A loop proline, followed by a methionine between two aspartates, marks this site on a histidine kinase from Actinomycetes. Nearby helices add small nonpolar side chains, glutamates and arginines.

Target: MDRVAVGRVFIVDDSEPFRAVARALLESGGYQVVGDAGTGAEALAGVPEAGPDVVLLDIALPDMDGFSVCRALRRTAPDATVVFCSVRDAEHYGDAVERSSAAGFLPKSTLSAAALALIVARRAERR

Starting antibody Fv: VH: QVQLVQSGAEVKKPGASVKVSCKASGYTFTQAAINWMRQAPGQGLEWMGWISFAGGNSKYADKFQGRVTFTLDTSISTAYMELSRLRSDDTAVYYCARGDEDEPLQLGYWGQGTLVTVSS VL: DVVMTQSPLSLPVTLGQPASISCRSSQSVLFSFGENALHWYLQKPGQSPQLLIYKASNRASGVPDRFSGSGSGTDFTLKISRVEAEDVGVYYCMQYYQLPYTFGQGTKLEIK

Backbone model:
Amino acid sequence: MDRVAVGRVFIVDDSEPFRAVARALLESGGYQVVGDAGTGAEALAGVPEAGPDVVLLDIALPDMDGFSVCRALRRTAPDATVVFCSVRDAEHYGDAVERSSAAGFLPKSTLSAAALALIVARRAERR
Amino acid sequence: QVQLVQSGAEVKKPGASVKVSCKASGYTFTQAAINWMRQAPGQGLEWMGWISFAGGNSKYADKFQGRVTFTLDTSISTAYMELSRLRSDDTAVYYCARGDEDEPLQLGYWGQGTLVTVSS
Amino acid sequence: DVVMTQSPLSLPVTLGQPASISCRSSQSVLFSFGENALHWYLQKPGQSPQLLIYKASNRASGVPDRFSGSGSGTDFTLKISRVEAEDVGVYYCMQYYQLPYTFGQGTKLEIK
Repeated sequence: MDRVAVGRVFIVDDSEPFRAVARALLESGGYQVVGDAGTGAEALAGVPEAGPDVVLLDIALPDMDGFSVCRALRRTAPDATVVFCSVRDAEHYGDAVERSSAAGFLPKSTLSAAALALIVARRAERR
Repeated sequence: QVQLVQSGAEVKKPGASVKVSCKASGYTFTQAAINWMRQAPGQGLEWMGWISFAGGNSKYADKFQGRVTFTLDTSISTAYMELSRLRSDDTAVYYCARGDEDEPLQLGYWGQGTLVTVSS
Repeated sequence: DVVMTQSPLSLPVTLGQPASISCRSSQSVLFSFGENALHWYLQKPGQSPQLLIYKASNRASGVPDRFSGSGSGTDFTLKISRVEAEDVGVYYCMQYYQLPYTFGQGTKLEIK
């Protein structure tokens, strides 16, 4: 079975305009957006309750960095697949993305439902 | 146990700068951020911002933007807060604080505080 | 900025009697999915603040069960069922719903 599954996504980014664009892109591609958050604190409160399959997580948040959110979610929402996003490329962060438990990284400029689905499908197939 | 140990009290003149250190000990550093607060004598607490060991990110409260700089020396597990162009109303006790990995904003670990006195 | 307003600002209490402290926010600090972004701190004389209640109603580790927090949205209350001498200090509420994080003015609890 090599189909990409439609999933439930939670969007974390401090830009309300970006969250609106990301919602539209992901919903048009078959995702259900089950919540969003503008801060790390809001994400840590909301993700466990919303129960998403995927968390799209900005690294640059106003109250904490996305690496801190990802680490905390390992305990509170262990079944959620985290995918980082950033206006910067992954190289900007050295090996921090690689050392995280996240499934992958998407520059914000390349965000699409297809790109997200590929990262998620590759993680799921490595079982 | 996690301890945050701050540098000693300082007396400064208006216009000077001060640099307060906050050394973490007792645990290996994680990716939790260090938050900075201050408390003027007889007054309440005021949040100044945060700096993260991971990613090199920092945020400053708008009130302090342009006068405060947070830095890190990860080799000695130490955070620094530098406040420039001091004025008399910067007289306060300055605190560093952090949370746990699971709850970064439950600030349960506080330094002992550093009194900075600004007087002519 | 979210303004946190505490009352009373001064609270003299007889040992063994209850105490109650109010904290009101200028806007709701309730996150979607039901979590209140509010903590209570106690600063004992000469000490750093210590976390007392987190997320409005949860006692921090080591905090006696005579302390309880309640409320939601804009109205929050800290209660001490039987005040002891060690409870003397200044109590602060803090919101972390949005930046900048803000504290109430503090409530000074004293034994009369």

All structures and binding changes here are computed predictions, not measurements. Numbering is sequential along each chain, and each variant is compared with the template, the best design so far.

## Variant 1: CDR-L1

Does the light-chain F33S variant lose affinity for the target?

Result: No, predicted affinity is preserved. Phenylalanine lies against target F10, G46, E49 and A50. Serine reaches only A45 and E49, but hydrogen-bonds to the A45 backbone, which may offset the missing ring. The template stays.

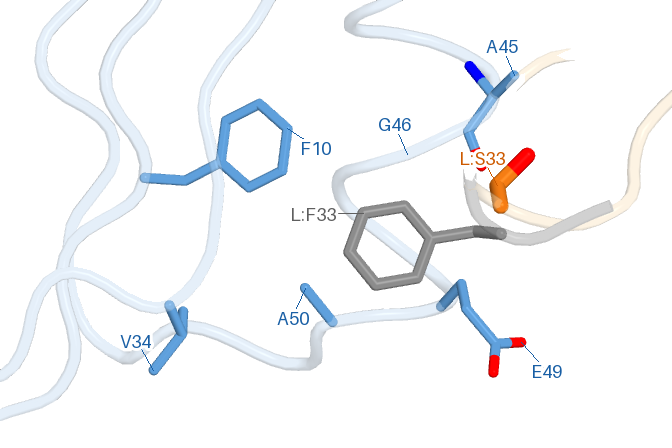
Light-chain F33S near target F10, A45 and E49, with the old side chain gray, the new one orange and target residues blue. Only one of the repeated predictions is pictured each time, with dashes for its possible hydrogen bonds; the text counts only contacts that most of the models share.

## Variant 2: CDR-H2 and CDR-L3

Can I order heavy-chain S52N + light-chain Y97R without worrying about losing binding?

Result: No, binding is predicted to drop. Asparagine keeps serine's hydrogen bond to target D65 and adds one to S68. Arginine grazes target E42, where tyrosine had no steady contact. However, heavy-chain W50 loses its hydrogen bond to the target P62 backbone, and heavy-chain E101 stops packing against target R71. These losses may outweigh the new bond.

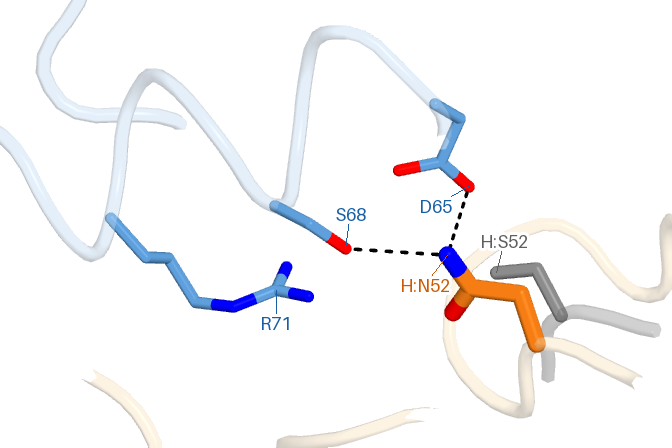
Heavy-chain S52N with target D65, S68 and R71.

## Variant 3: CDR-L1 and CDR-L3

Would light-chain F31V + Y97G make the binder better?

Result: Probably not; predicted binding is far worse. Phenylalanine covers target A41, E42 and A45, whereas valine reaches only E42. Light-chain F33 also loses target F10, although light-chain S32 gains contacts with the helix. Position 97 has no steady contact either way, but glycine could loosen its loop, so either edit may be responsible.

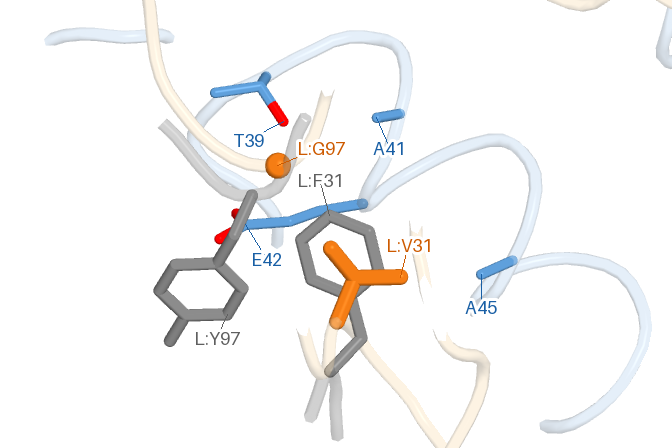
Light-chain F31V + Y97G with target A41, E42 and A45.

## Variant 4: CDR-H1 and CDR-L3

In the model, does heavy-chain Q31D + light-chain L99V tighten or loosen the complex?

Result: It tightens the modelled complex. Glutamine's backbone hydrogen bond to target S68 gives way to packing and a salt bridge between aspartate and the positive target R71. Valine keeps leucine's contact with target P62 and adds D63, which light-chain Y101 now touches too. Either edit could supply the gain, and both enter the template.

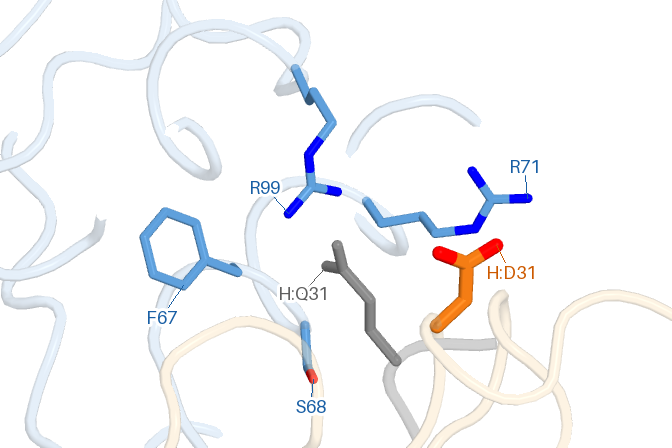
Heavy-chain Q31D with target S68 and R71.

## Variant 5: CDR-H2

How does heavy-chain G55S + N57L stack up against the template?

Result: Ahead of it on predicted binding. Glycine only brushes target F67, while serine rests against F67 and D65 and hydrogen-bonds to the D65 carboxylate. Leucine trades asparagine's D65 contact for target I59 and A60, a natural nonpolar match. Heavy-chain D31 also gains a salt bridge to target R99. Both edits are carried forward.

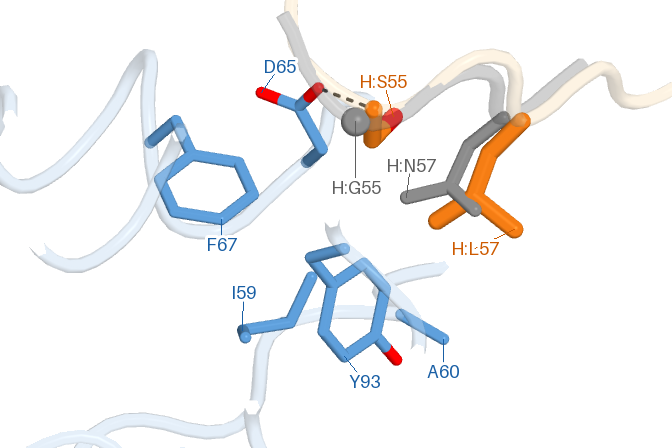
Heavy-chain G55S + N57L with target I59, A60, D65 and F67.

## Variant 6: CDR-H2 and CDR-L1

Quick check on heavy-chain S55G + light-chain F31Y: gain, loss, or wash?

Result: A predicted loss. Glycine gives up the hydrogen bond to target D65 and merely skims F67, Y93 and A96. The bridge from heavy-chain D31 to target R99 also goes. Tyrosine touches the same helix residues as phenylalanine, so the missing serine seems the likelier cause.

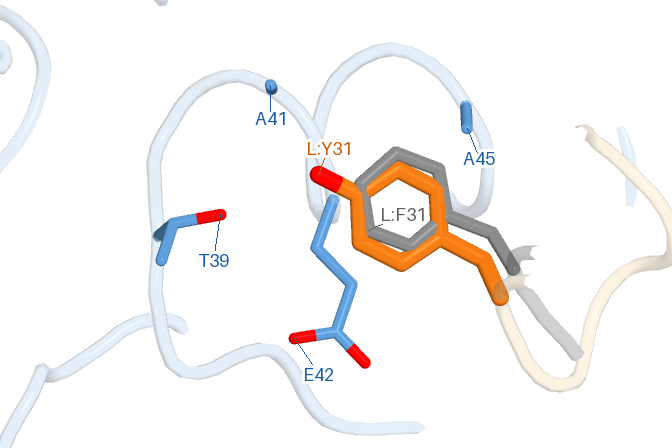
Light-chain F31Y with target A41, E42 and A45.

## Variant 7: CDR-H2

Does the heavy-chain S55Y variant lose affinity?

Result: Yes, predicted affinity falls sharply. Tyrosine leans on target F67 and A96 but lacks serine's hydrogen bond to D65. Heavy-chain A54, L57 and D31 lose target F67, I59 and R99, respectively. The ring is probably too bulky here and displaces its neighbours.

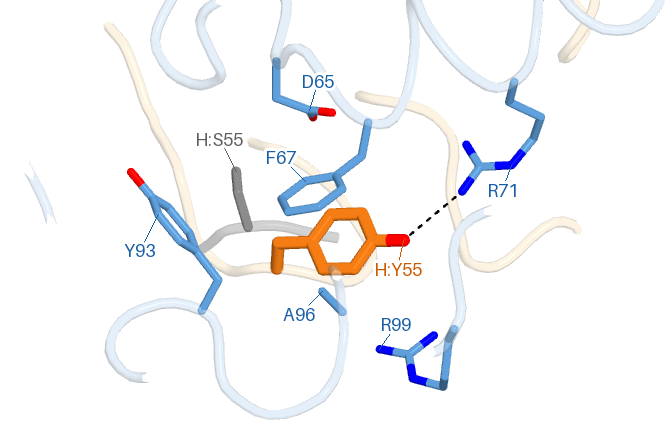
Heavy-chain S55Y with target D65, F67 and A96.

## Variant 8: CDR-L3

Can I order light-chain Y101F without risking binding?

Result: Yes, binding is expected to improve. Both rings sit against target D63, while heavy-chain L105 gains D63 and loses target A41. Removing the hydroxyl may ease local packing, though the contacts offer no clear explanation. The edit joins the template.

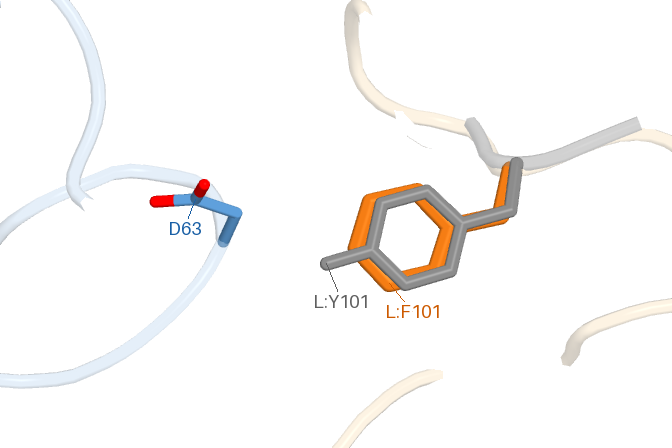
Light-chain Y101F with target D63.

## Variant 9: CDR-H3

Would heavy-chain P104L improve the binder?

Result: Probably not; it looks worse in the model. Proline nestles against target L44 and M64. Leucine keeps M64 but exchanges L44 for the polar S68, and heavy-chain A54 and E101 lose packing against target F67 and R71. Proline's compact, rigid ring may hold the loop in a shape that fits.

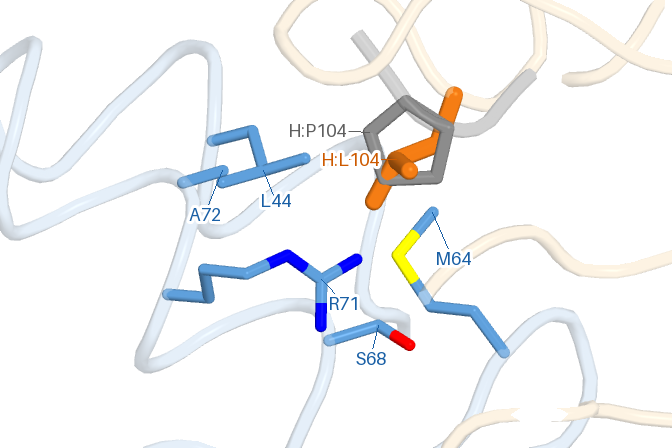
Heavy-chain P104L with target L44, M64 and S68.

## Variant 10: CDR-H3 and CDR-L1

Does heavy-chain E101D + light-chain F33Y tighten or loosen the complex?

Result: Neither; modelled binding is about the same. Glutamate touches target R71 and forms a salt bridge with R75, while the shorter aspartate pairs with R71. Tyrosine keeps target F10 and G46, trades E49 and A50 for E42 and A45, and hydrogen-bonds to the D36 backbone. The exchanges appear to balance, and neither edit is kept.

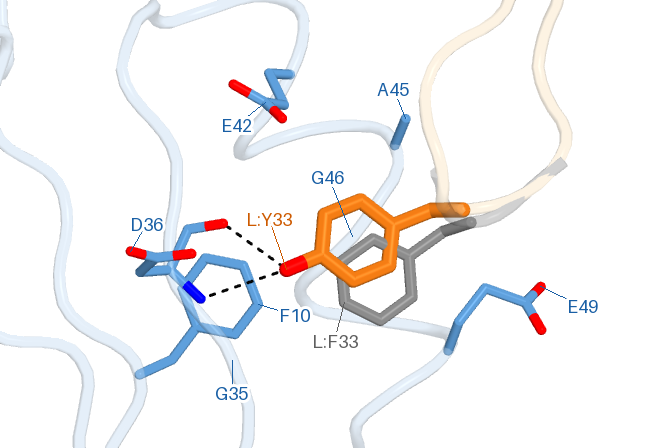
Light-chain F33Y with target F10, D36, E42 and A45.

## Variant 11: CDR-H2

How does heavy-chain L57I compare with the template?

Result: Roughly level in predicted binding. Both isomers cover target I59 and A60, suggesting that this patch accepts either branching pattern. Elsewhere, heavy-chain E101 gains a salt bridge to target R74, while heavy-chain W50 loses its hydrogen bond to the target D63 backbone. Leucine stays.

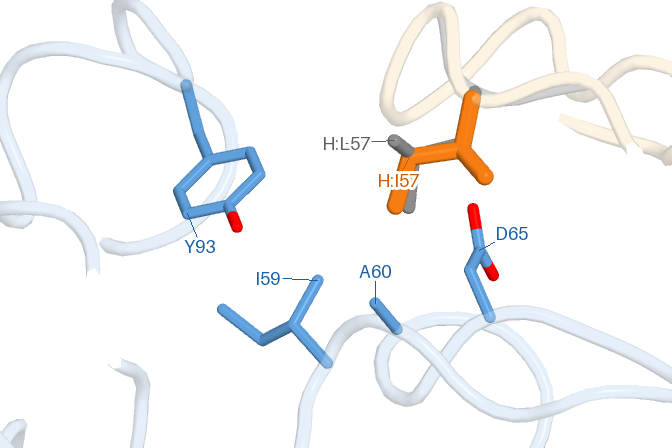
Heavy-chain L57I with target I59 and A60.

## Variant 12: CDR-L1

Is light-chain F33M a gain, a loss, or a wash?

Result: A predicted wash. Methionine retains target G46 and E49 but lets go of F10 and A50. As with serine, losing the ring costs little, so those contacts seem dispensable. The template is unchanged.

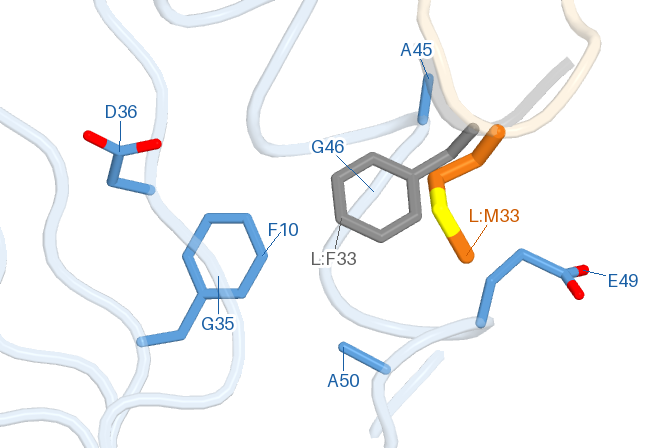
Light-chain F33M with target F10, G46, E49 and A50.

## Variant 13: CDR-L1

Does light-chain F31K + F33T lose affinity for the target?

Result: Yes, the predicted loss is large. Lysine only grazes target A41, E42 and A45, where phenylalanine rested on A41 and E42. Threonine covers just target A45 and E49, and light-chain E35 loses A45. Since position 33 tolerates serine, losing the ring at 31 is the likelier cause, even with a negative glutamate near the lysine.

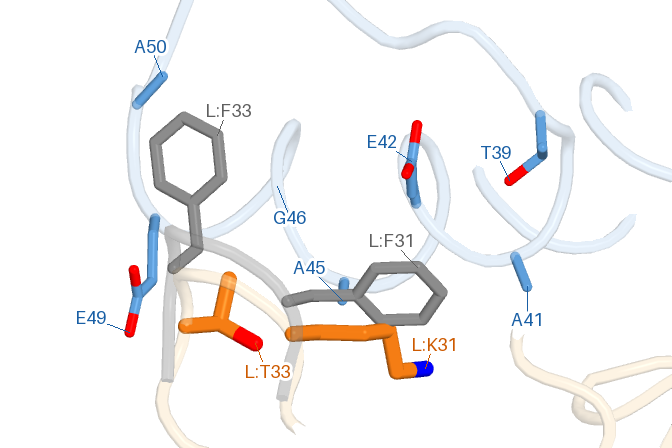
Light-chain F31K + F33T with target A41, E42, A45 and E49.

## Variant 14: CDR-L1

Can I order light-chain F31Y alone without worrying about binding?

Result: Yes, binding is expected to hold steady. Tyrosine preserves the ring's contacts with target A41 and E42 and adds A45. This supports the inference that heavy-chain S55G causes the loss in variant 6. The template keeps phenylalanine.

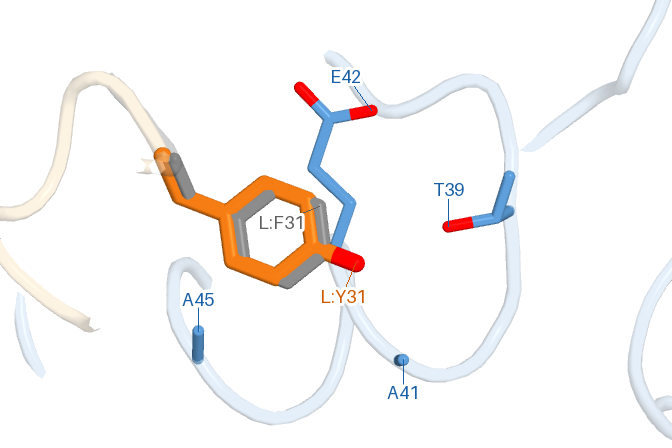
Light-chain F31Y with target T39, A41, E42 and A45.

## Variant 15: CDR-H3 and CDR-L1

Would heavy-chain D102P + light-chain F33Y make the binder better?

Result: Probably not; predicted binding looks unchanged. Proline surrenders aspartate's salt bridge to target R75 but lies against A72, R75 and T76. Heavy-chain E101 gains a bridge to target R71, perhaps compensating. Tyrosine again shifts toward target E42 and A45 and bonds to the D36 backbone. Neither edit is kept.

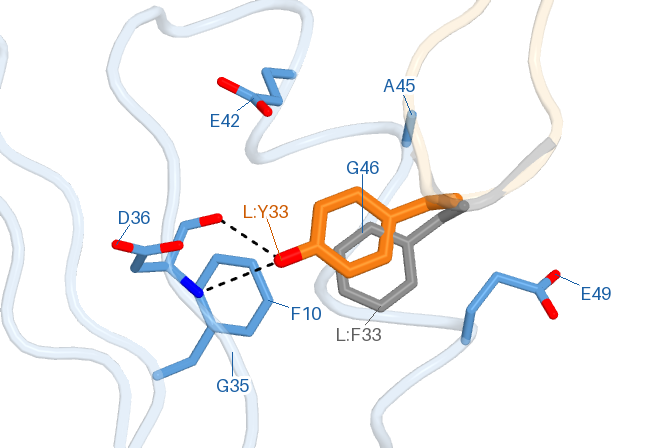
Light-chain F33Y with target F10, D36, E42 and A45.

## Variant 16: CDR-H3

In the model, does heavy-chain D102N tighten or loosen the complex?

Result: Neither; computed binding is about level. Asparagine still lies against target R75 but cannot form a salt bridge. That charge pair seems expendable, possibly because heavy-chain E101 also pairs with this arginine. Aspartate stays.

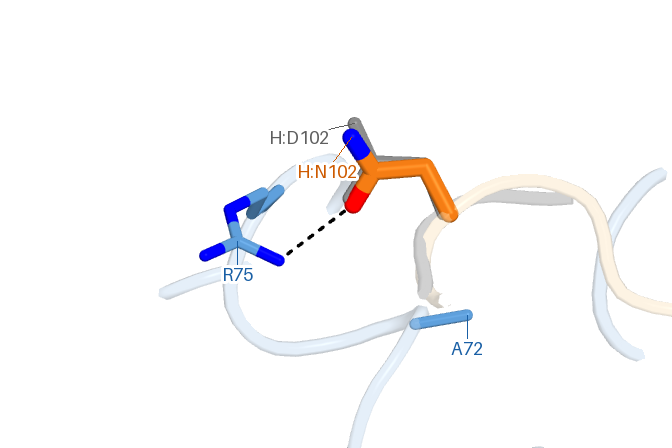
Heavy-chain D102N with target A72 and R75.

## What the target wants

The best design is variant 8, carrying heavy-chain Q31D + G55S + N57L and light-chain L99V + Y101F. It is predicted to bind far better than the start, with a confidently modelled interface.

Sequence: VH: QVQLVQSGAEVKKPGASVKVSCKASGYTFTDAAINWMRQAPGQGLEWMGWISFASGLSKYADKFQGRVTFTLDTSISTAYMELSRLRSDDTAVYYCARGDEDEPLQLGYWGQGTLVTVSS VL: DVVMTQSPLSLPVTLGQPASISCRSSQSVLFSFGENALHWYLQKPGQSPQLLIYKASNRASGVPDRFSGSGSGTDFTLKISRVEAEDVGVYYCMQYYQVPFTFGQGTKLEIK

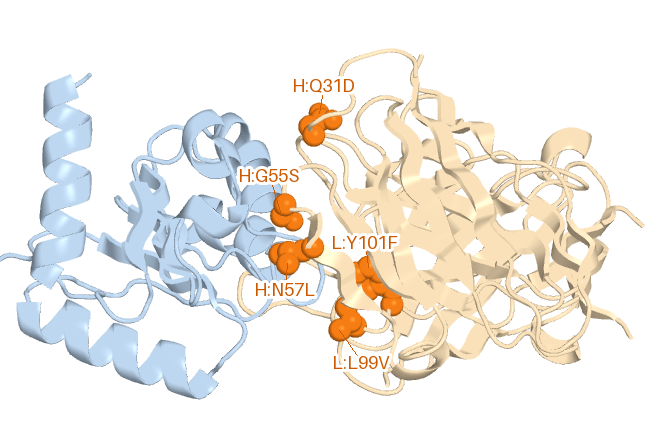
The whole final complex, with the target pale blue, the binder pale orange and side chains that differ from the start as orange spheres.

The predictions favor a binder that surrounds the target's P62 to M64 stretch with nonpolar side chains: heavy-chain W50, P104 and L105, and light-chain V99 and F101. Beside these, serines at heavy-chain 52 and 55 hydrogen-bond to target D65, and leucine or isoleucine at heavy-chain 57 covers target I59 and A60.

On the helices, they favor an aromatic ring at light-chain 31 over target A41 and E42, and aspartate at heavy-chain 31 beside target R71, though both preferences rest on paired edits. In the final model, that aspartate meets R71 through packing and a backbone hydrogen bond. Light-chain 33 and heavy-chain 102 accept varied chemistry.

The predictions argue against a bulky ring at heavy-chain 55 and leucine at heavy-chain 104. Less certainly, since these edits appear only in pairs, they also disfavor glycine at heavy-chain 55, asparagine at heavy-chain 52, valine or lysine at light-chain 31, and replacing light-chain Y97.